# Side-chain swaps in a nanobody against a KfrA domain protein

The surface this nanobody covers consists of two helical stretches and the loop that joins them. It belongs to a KfrA N-terminal DNA-binding domain-containing protein from Roseateles, and the sequence here may be just one domain.

Target: MKPSKLRQLLAARTPAAPTPPPGPEQNARALIAAIDAGGIPLHPAKVNQIARELGLEVSRDDPVEATIARIRTRLAA

Starting nanobody: QLQLVESGGGLVQAGGSMRLSCAASRNFNLNGAGWHRQAPGKQRELVAKIVDERTYYADSVKGRFTISRDNTKNTVYLQMNSLKVEDTAVYYCAAANDLGVLVYWGQGTQVTVSS

Computed backbone of the complex, before any changes:
Amino acid sequence: MKPSKLRQLLAARTPAAPTPPPGPEQNARALIAAIDAGGIPLHPAKVNQIARELGLEVSRDDPVEATIARIRTRLAA
Amino acid sequence: QLQLVESGGGLVQAGGSMRLSCAASRNFNLNGAGWHRQAPGKQRELVAKIVDERTYYADSVKGRFTISRDNTKNTVYLQMNSLKVEDTAVYYCAAANDLGVLVYWGQGTQVTVSS
Repeated sequence: MKPSKLRQLLAARTPAAPTPPPGPEQNARALIAAIDAGGIPLHPAKVNQIARELGLEVSRDDPVEATIARIRTRLAA
Repeated sequence: QLQLVESGGGLVQAGGSMRLSCAASRNFNLNGAGWHRQAPGKQRELVAKIVDERTYYADSVKGRFTISRDNTKNTVYLQMNSLKVEDTAVYYCAAANDLGVLVYWGQGTQVTVSS
């Protein structure tokens, strides 16, 4: 069997890995990039919103630094 | 391009008061803003921040400094009372972007507290 036929069959059965969509991951990466550039995360509700859009469960009572750390871990996965 | 312009700095005697102002160059939502300072030979440190009516102060300034804002004037203020020589620093205004991160900075204004 030629390699191109096997590749076609695998593509049909296995969804192609999604390209990162614009949106939640891009917002999260922009948040982390701003912090790494020396920006200071000021607004816990915005951080929590970004985390929730990544699928993290966060509470308003969580320290903002802890939520940022969880976002970093999620983006590295 | 958002610009932040600080004013109100200068020389003041210990025990005195001073009010800093930070005006945005255009209409901008200042729901997230803060003041930082950098003393000679030290790293820049957060002094005060305001987010959605909630305020935070560094322990060294609690009870002496008050941050406030007037969104109709696109202005954030820092009222500094009972000033100490240790408060001598360049004070920087900062404002948050749409992601809630302080990324816009003013040029800084010198505050000098003499004994």

All structures and outcomes below are computed predictions, not laboratory measurements. Residues are numbered sequentially along each chain, without an antibody numbering scheme. Every swap is made in the binder, starting from the best design so far, called the parent sequence.

## V101R

Q: V101, in the binder's CDR3 loop, rests against target A34, I35, G39, I40 and P41. Does V101R impair binding?

A: Yes, predicted binding is impaired, and the parent sequence stays. No reliable bound structure emerges, but a long, charged arginine probably suits this nonpolar patch poorly.

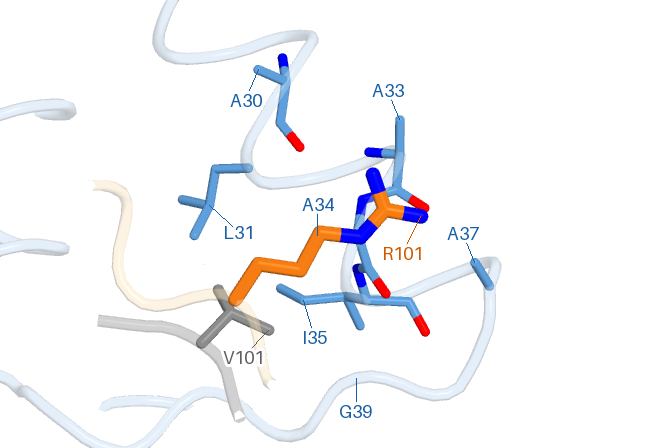
V101R is overlaid on the parent's pose, with the old side chain gray, the new one orange and target residues, including A34, I35 and G39, blue. In every panel, a dashed line is a polar contact in that particular model; the discussion ignores those that don't recur across predictions.

## D98E

Q: CDR3's D98 only grazes target K46. What does D98E do to binding?

A: Neutral, by prediction, so the swap is not kept. The backbone of E98 hydrogen-bonds to K46, but lengthening the side chain while keeping its charge seems to add little.

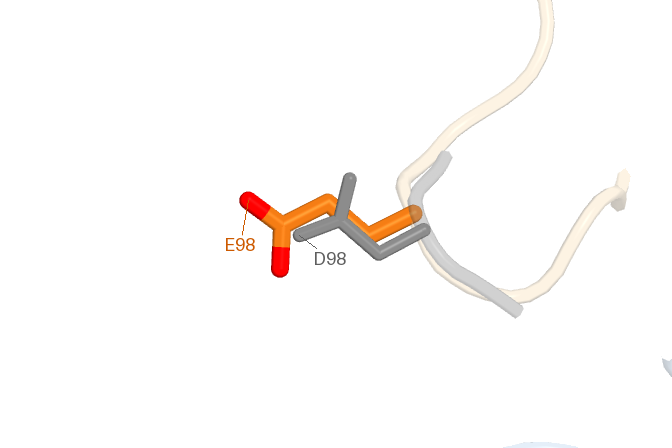
D98E is shown with no target residue near enough to draw.

## G32M/K49I/V51W

Q: G32 in CDR1 brushes target L42. In CDR2, K49 leans on L42, and V51 on L42 and H43. Would G32M/K49I/V51W strengthen the grip?

A: No, the modelled grip weakens, and the design is dropped. Its placement is uncertain. Methionine and tryptophan may crowd L42, though no single swap can be blamed.

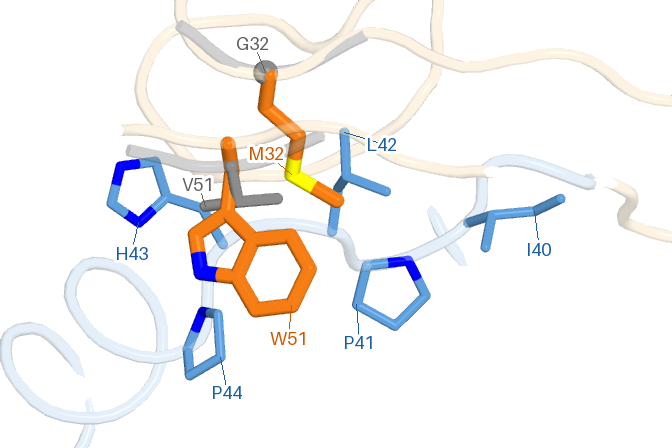
V51W and G32M are laid onto the parent's pose beside target L42 and H43.

## L102R

Q: CDR3's L102 shares a backbone hydrogen bond with target I40 and nestles against I40 and L42. Does L102R leave binding unchanged?

A: No, predicted binding falls sharply, and the leucine stays. No dependable complex is found, but a charge is presumably costly beside two greasy side chains.

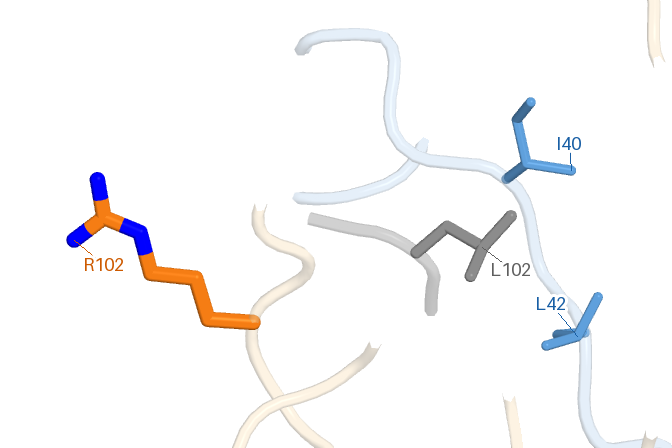
L102R is superimposed on the parent's pose near target I40 and L42.

## N97L/G100L/V101L

Q: In CDR3, N97 skims target A34, G100 hydrogen-bonds backbone to backbone with L42 and H43, and V101 covers the patch around A34 and I35. True or false: N97L/G100L/V101L would boost affinity.

A: False; computed affinity drops steeply, and the parent sequence stands. The bound arrangement is unresolved. Glycine lets backbones approach closely, so leucine at position 100 could push them apart, although the other swaps may also hurt.

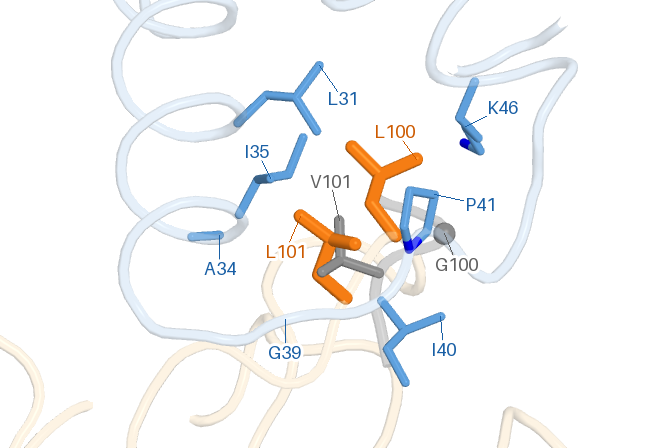
V101L and G100L appear with target residues including A34, I35, I40 and P41.

## N97L

Q: The binder's N97 has only a glancing contact with target A34. Does N97L alone impair binding?

A: Yes, binding is predicted to suffer, so asparagine remains. There is no trustworthy pose, and so light a contact does not explain the loss. Asparagine may help shape CDR3. The triple swap fares worse still, suggesting that G100L, V101L or both add damage.

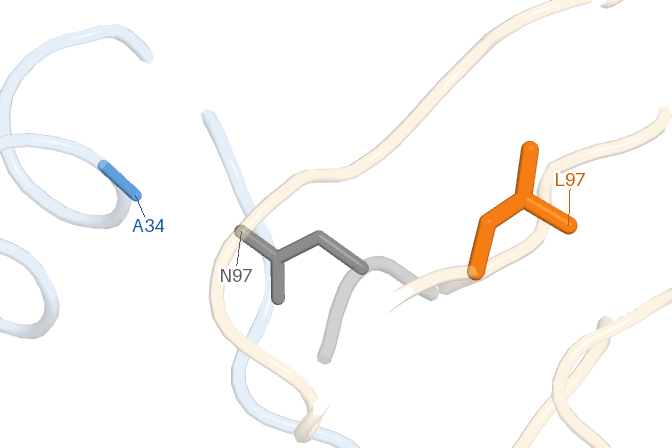
N97L is placed on the parent's pose next to target A34.

## D98I/L99D/G100E

Q: Along CDR3, D98 grazes target K46, L99 lies on the helix at N27, A30 and L31, and G100 bonds to the backbone of L42 and H43. What's the effect of D98I/L99D/G100E?

A: Negative, in the prediction, and the design is set aside. It cannot be placed with confidence. Trading a greasy contact and a close-fitting glycine for two acids is a plausible cause, but the swaps are not separated.

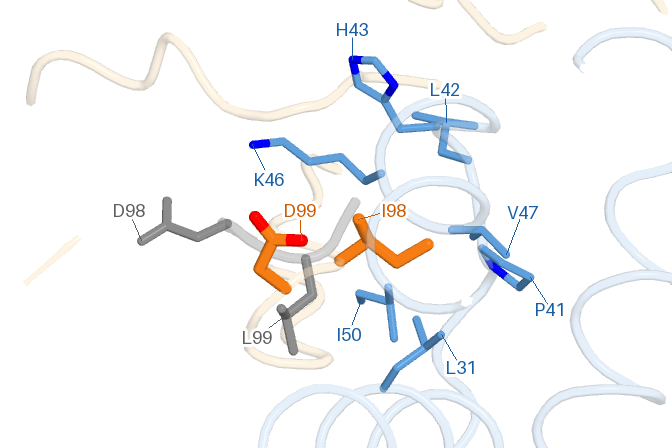
D98I and L99D are overlaid on the parent's pose near target L31, K46 and I50.

## N97Y/G100S/V101Y

Q: The binder's N97 brushes target A34, G100 pairs with the loop's backbone, and V101 sits where helix meets loop. Would N97Y/G100S/V101Y tighten the hold?

A: No, the predicted hold is far weaker, and none of the swaps is kept. No clear binding mode appears. Tyrosine may be too large for valine's niche, and even serine could disturb a backbone shape that glycine allows.

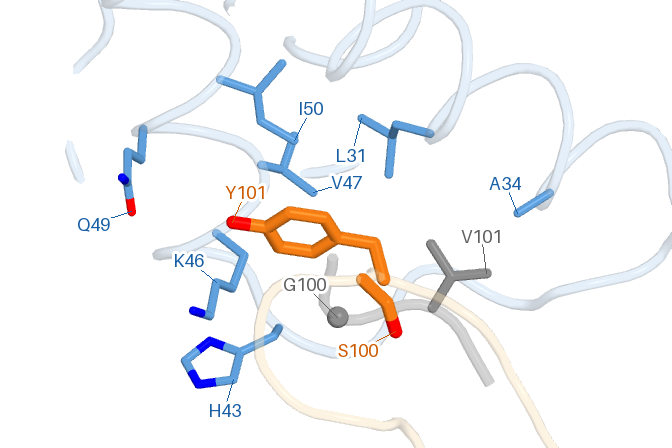
V101Y and G100S are laid onto the parent's pose near target L31, A34, H43 and K46.

## L102D

Q: The binder's L102 lies against target I40 and L42. Does L102D leave binding as it is?

A: No, modelled binding goes down, and the parent sequence is retained. The pose is again uncertain. With both charges now faring poorly here, the likely need is for a hydrophobic side chain.

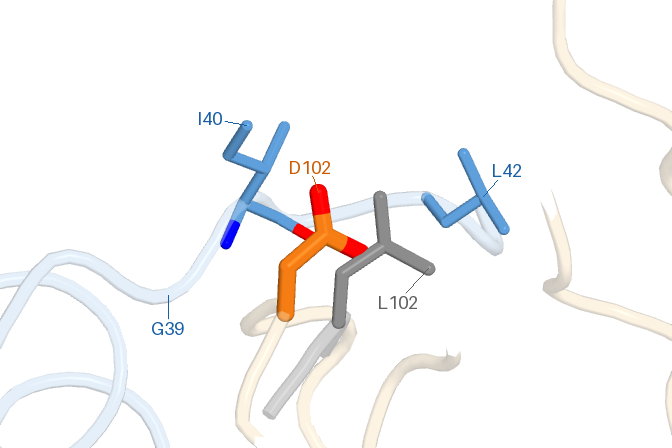
L102D is superimposed on the parent's pose beside target G39, I40 and L42.

## V51M/L99I/L102I

Q: The binder's V51 touches target L42 and H43, L99 touches N27, A30 and L31, and L102 touches I40 and L42. True or false: V51M/L99I/L102I would raise affinity.

A: False; predicted affinity stays about level, and the design is not adopted. M51 and I102 preserve the old contacts, while I99 keeps only L31. Binder A96 gains a contact with target L42, and V101 loses its contact with I35. The surface appears to tolerate modest reshaping when the side chains stay nonpolar.

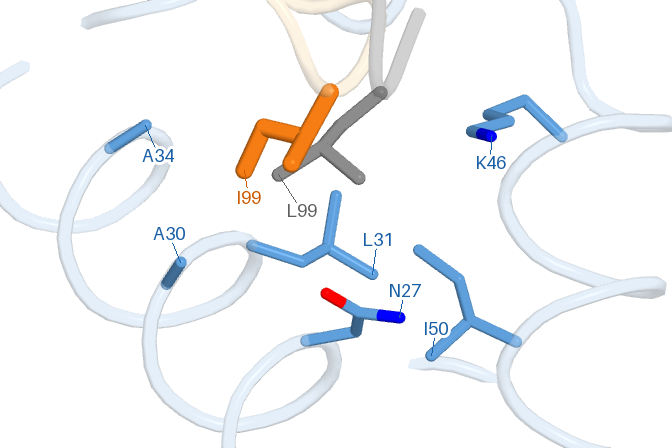
L99I is shown with target residues including N27, A30 and L31.

## D98Q

Q: The binder's D98 just reaches target K46. Does D98Q impair binding?

A: No; computed binding is left intact, and the parent sequence stays. Glutamine makes the same faint contact, suggesting that a negative charge here contributes little despite the nearby lysine.

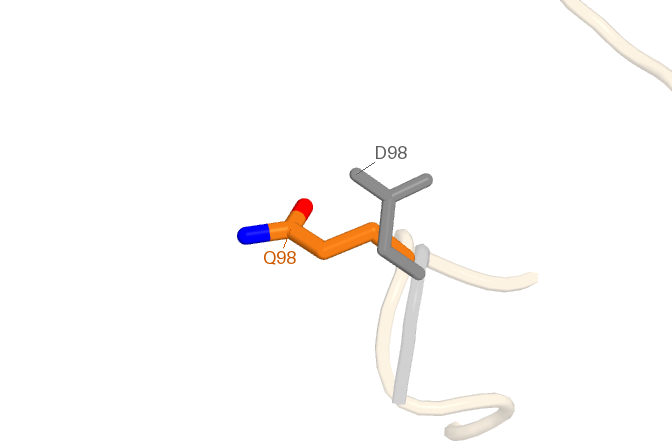
D98Q appears with no target residue within drawing distance.

## L30D

Q: L30, in the binder's CDR1, has no consistent contact with the target. What's the effect of L30D?

A: Positive. Predicted binding improves, and this design becomes the parent sequence. D30 lightly touches target H43, and neighboring binder N31 gains a hydrogen bond to K46, while L99 loses contact with target N27. The benefit could come from that new bond or simply from removing a leucine that has no partner on the target.

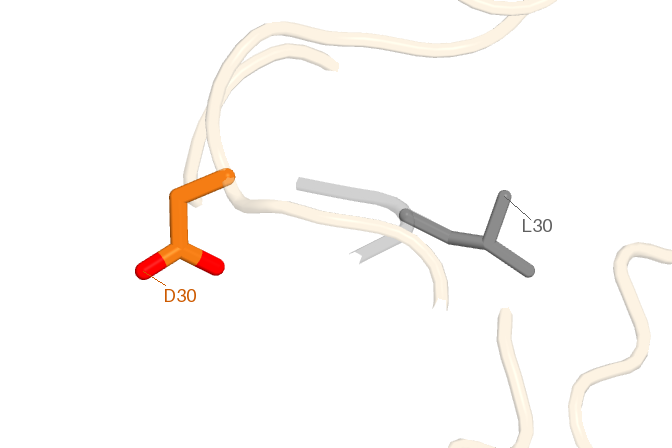
L30D is shown with the old binder laid onto the new pose and no target residue close enough to draw.

## D30P

Q: The binder's new D30 skims target H43. Would D30P strengthen the grip?

A: No, modelled binding stays roughly where it is, so aspartate is carried forward. Proline makes no lasting contact, and the bond from binder N31 to target K46 disappears at little apparent cost. The earlier gain may therefore owe more to losing leucine than to that bond or to aspartate's charge.

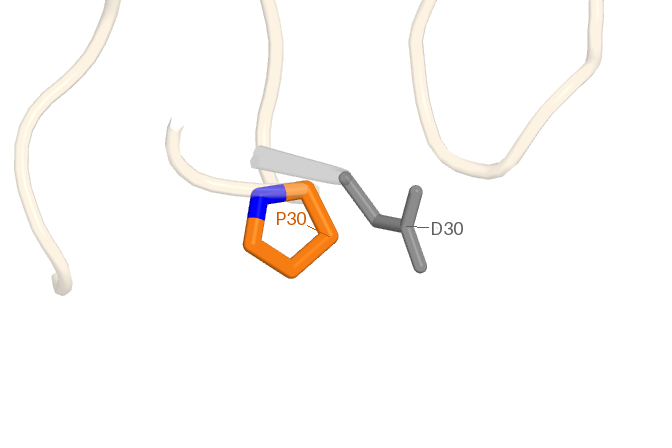
D30P is pictured with no target residue close enough to include.

## N31G

Q: CDR1's N31 rests against target K46 and hydrogen-bonds to it. Does N31G leave binding unchanged?

A: No, predicted binding goes up, and N31G joins L30D in the parent sequence. G31 only brushes target L42, H43 and K46, but binder D30 now forms a salt bridge with K46. Removing the side chain probably gives the aspartate the room or flexibility to reach the lysine. A swap can help through what it lets a neighbor do.

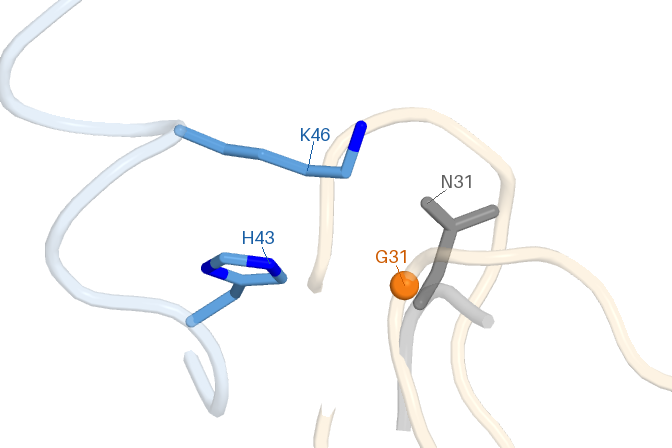
N31G is shown beside target H43 and K46.

## L99F/L102N/V103T

Q: In CDR3, L99 lies on target A30 and L31, L102 holds I40 and L42, and V103 grazes A34 and G39. True or false: L99F/L102N/V103T would boost affinity.

A: False; expected affinity falls a long way, and the design is discarded. No convincing complex emerges. A polar residue at position 102 fits the earlier losses there, though the other two swaps may contribute.

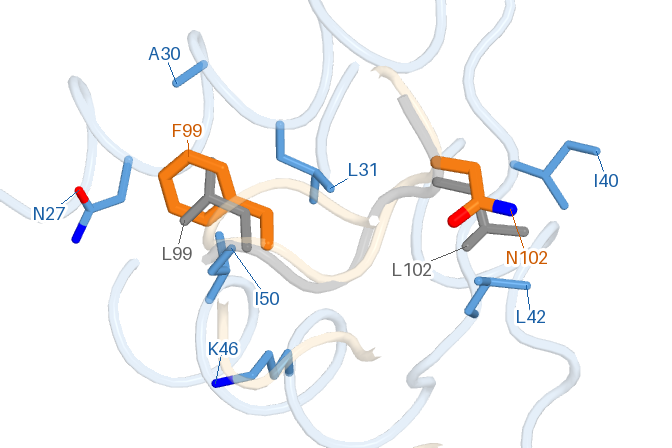
L99F and L102N appear with target residues including A30, L31, I40 and L42.

## D30L/A33L/G100I

Q: In the binder's CDR1, D30 forms the salt bridge with target K46, and A33 just reaches L42. CDR3's G100 bonds to the backbone of L42 and H43. Does D30L/A33L/G100I impair binding?

A: Yes, predicted binding is badly impaired, and the parent sequence stands. The pose is unreliable, but leucine cannot form a salt bridge, and extra bulk at binder positions 33 and 100 may crowd the target loop.

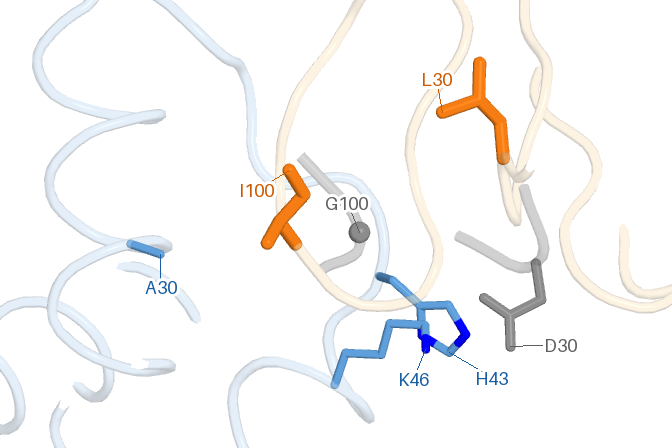
G100I and D30L are overlaid on the parent's pose near target A30, H43 and K46.

## V51I/Y56D/D98S

Q: In CDR2, V51 leans on target L42 and H43, while Y56 has no regular contact. In this parent sequence, the backbone of CDR3's D98 hydrogen-bonds to target K46. How does V51I/Y56D/D98S affect binding?

A: Positively, by prediction, and all three swaps enter the parent sequence. I51 touches the same residues, D56 stays clear of the target, and S98 keeps the backbone bond, so the contacts do not explain the gain. Isoleucine might fit more snugly, but no swap can be credited alone.

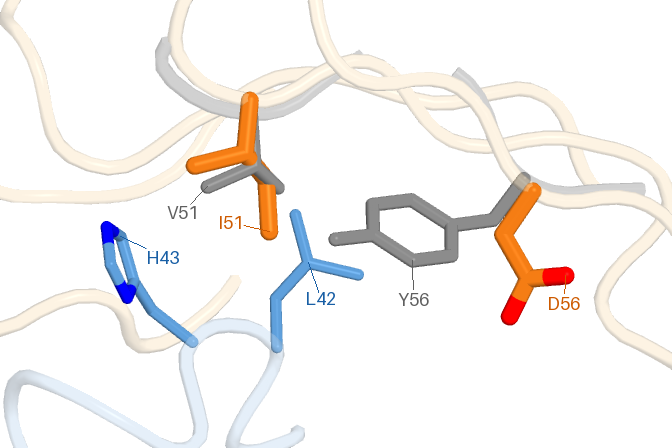
V51I and Y56D are shown with target L42 and H43.

## G31N/N97V/G100D

Q: The binder's G31 brushes target L42, H43 and K46, N97 skims A34, and G100 pairs with the backbone of L42 and H43. Would G31N/N97V/G100D strengthen the grip?

A: No, the computed grip is much weaker, and the swaps are rejected. With no dependable pose, all three are suspects: one reverses a helpful swap, one replaces an asparagine that may shape CDR3, and one adds a charge where the backbones meet.

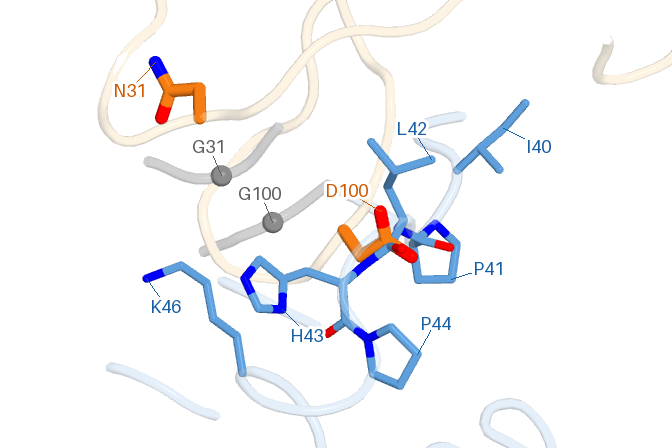
G100D and G31N are laid onto the parent's pose near target L42, H43 and K46.

## L30D/N31G/V51I/Y56D/D98S

The best design overall carries these five swaps. It is predicted to bind far better than the starting nanobody, and its interface is modelled with confidence.

Final nanobody: QLQLVESGGGLVQAGGSMRLSCAASRNFNDGGAGWHRQAPGKQRELVAKIIDERTDYADSVKGRFTISRDNTKNTVYLQMNSLKVEDTAVYYCAAANSLGVLVYWGQGTQVTVSS

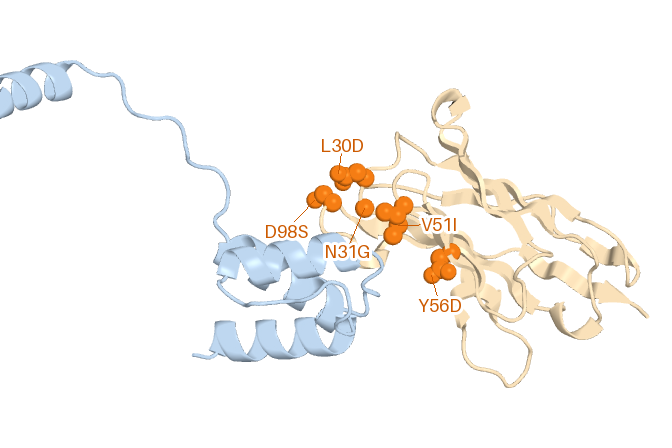
The whole final complex has the target in pale blue and the binder in pale orange, with side chains that differ from the start as orange spheres.

## What this target wants from a binder

The predictions favor a CDR3 that bonds to the target loop through the backbone of G100 and L102, with moderately sized hydrophobic side chains alongside. L99 covers target A30 and L31, V101 fits where helix meets loop, and L102 lies on I40 and L42. Isoleucine is tolerated at positions 99 and 102 in the one combination tried. Framework W105 also covers target I40, K49 rests on L42 and hydrogen-bonds to its backbone, and a medium-sized nonpolar residue at position 51 meets L42 and H43.

At the edge, the predictions favor aspartate at binder position 30 next to glycine at 31, allowing a salt bridge to target K46. Position 98 bonds to that lysine through its backbone and accepts several polar side chains.

They disfavor arginine at position 101, either charge at 102 and leucine in place of N97. Added bulk around target L42 looks risky, and G100 is best left alone: every design that replaces it loses predicted binding, although each also carries other swaps.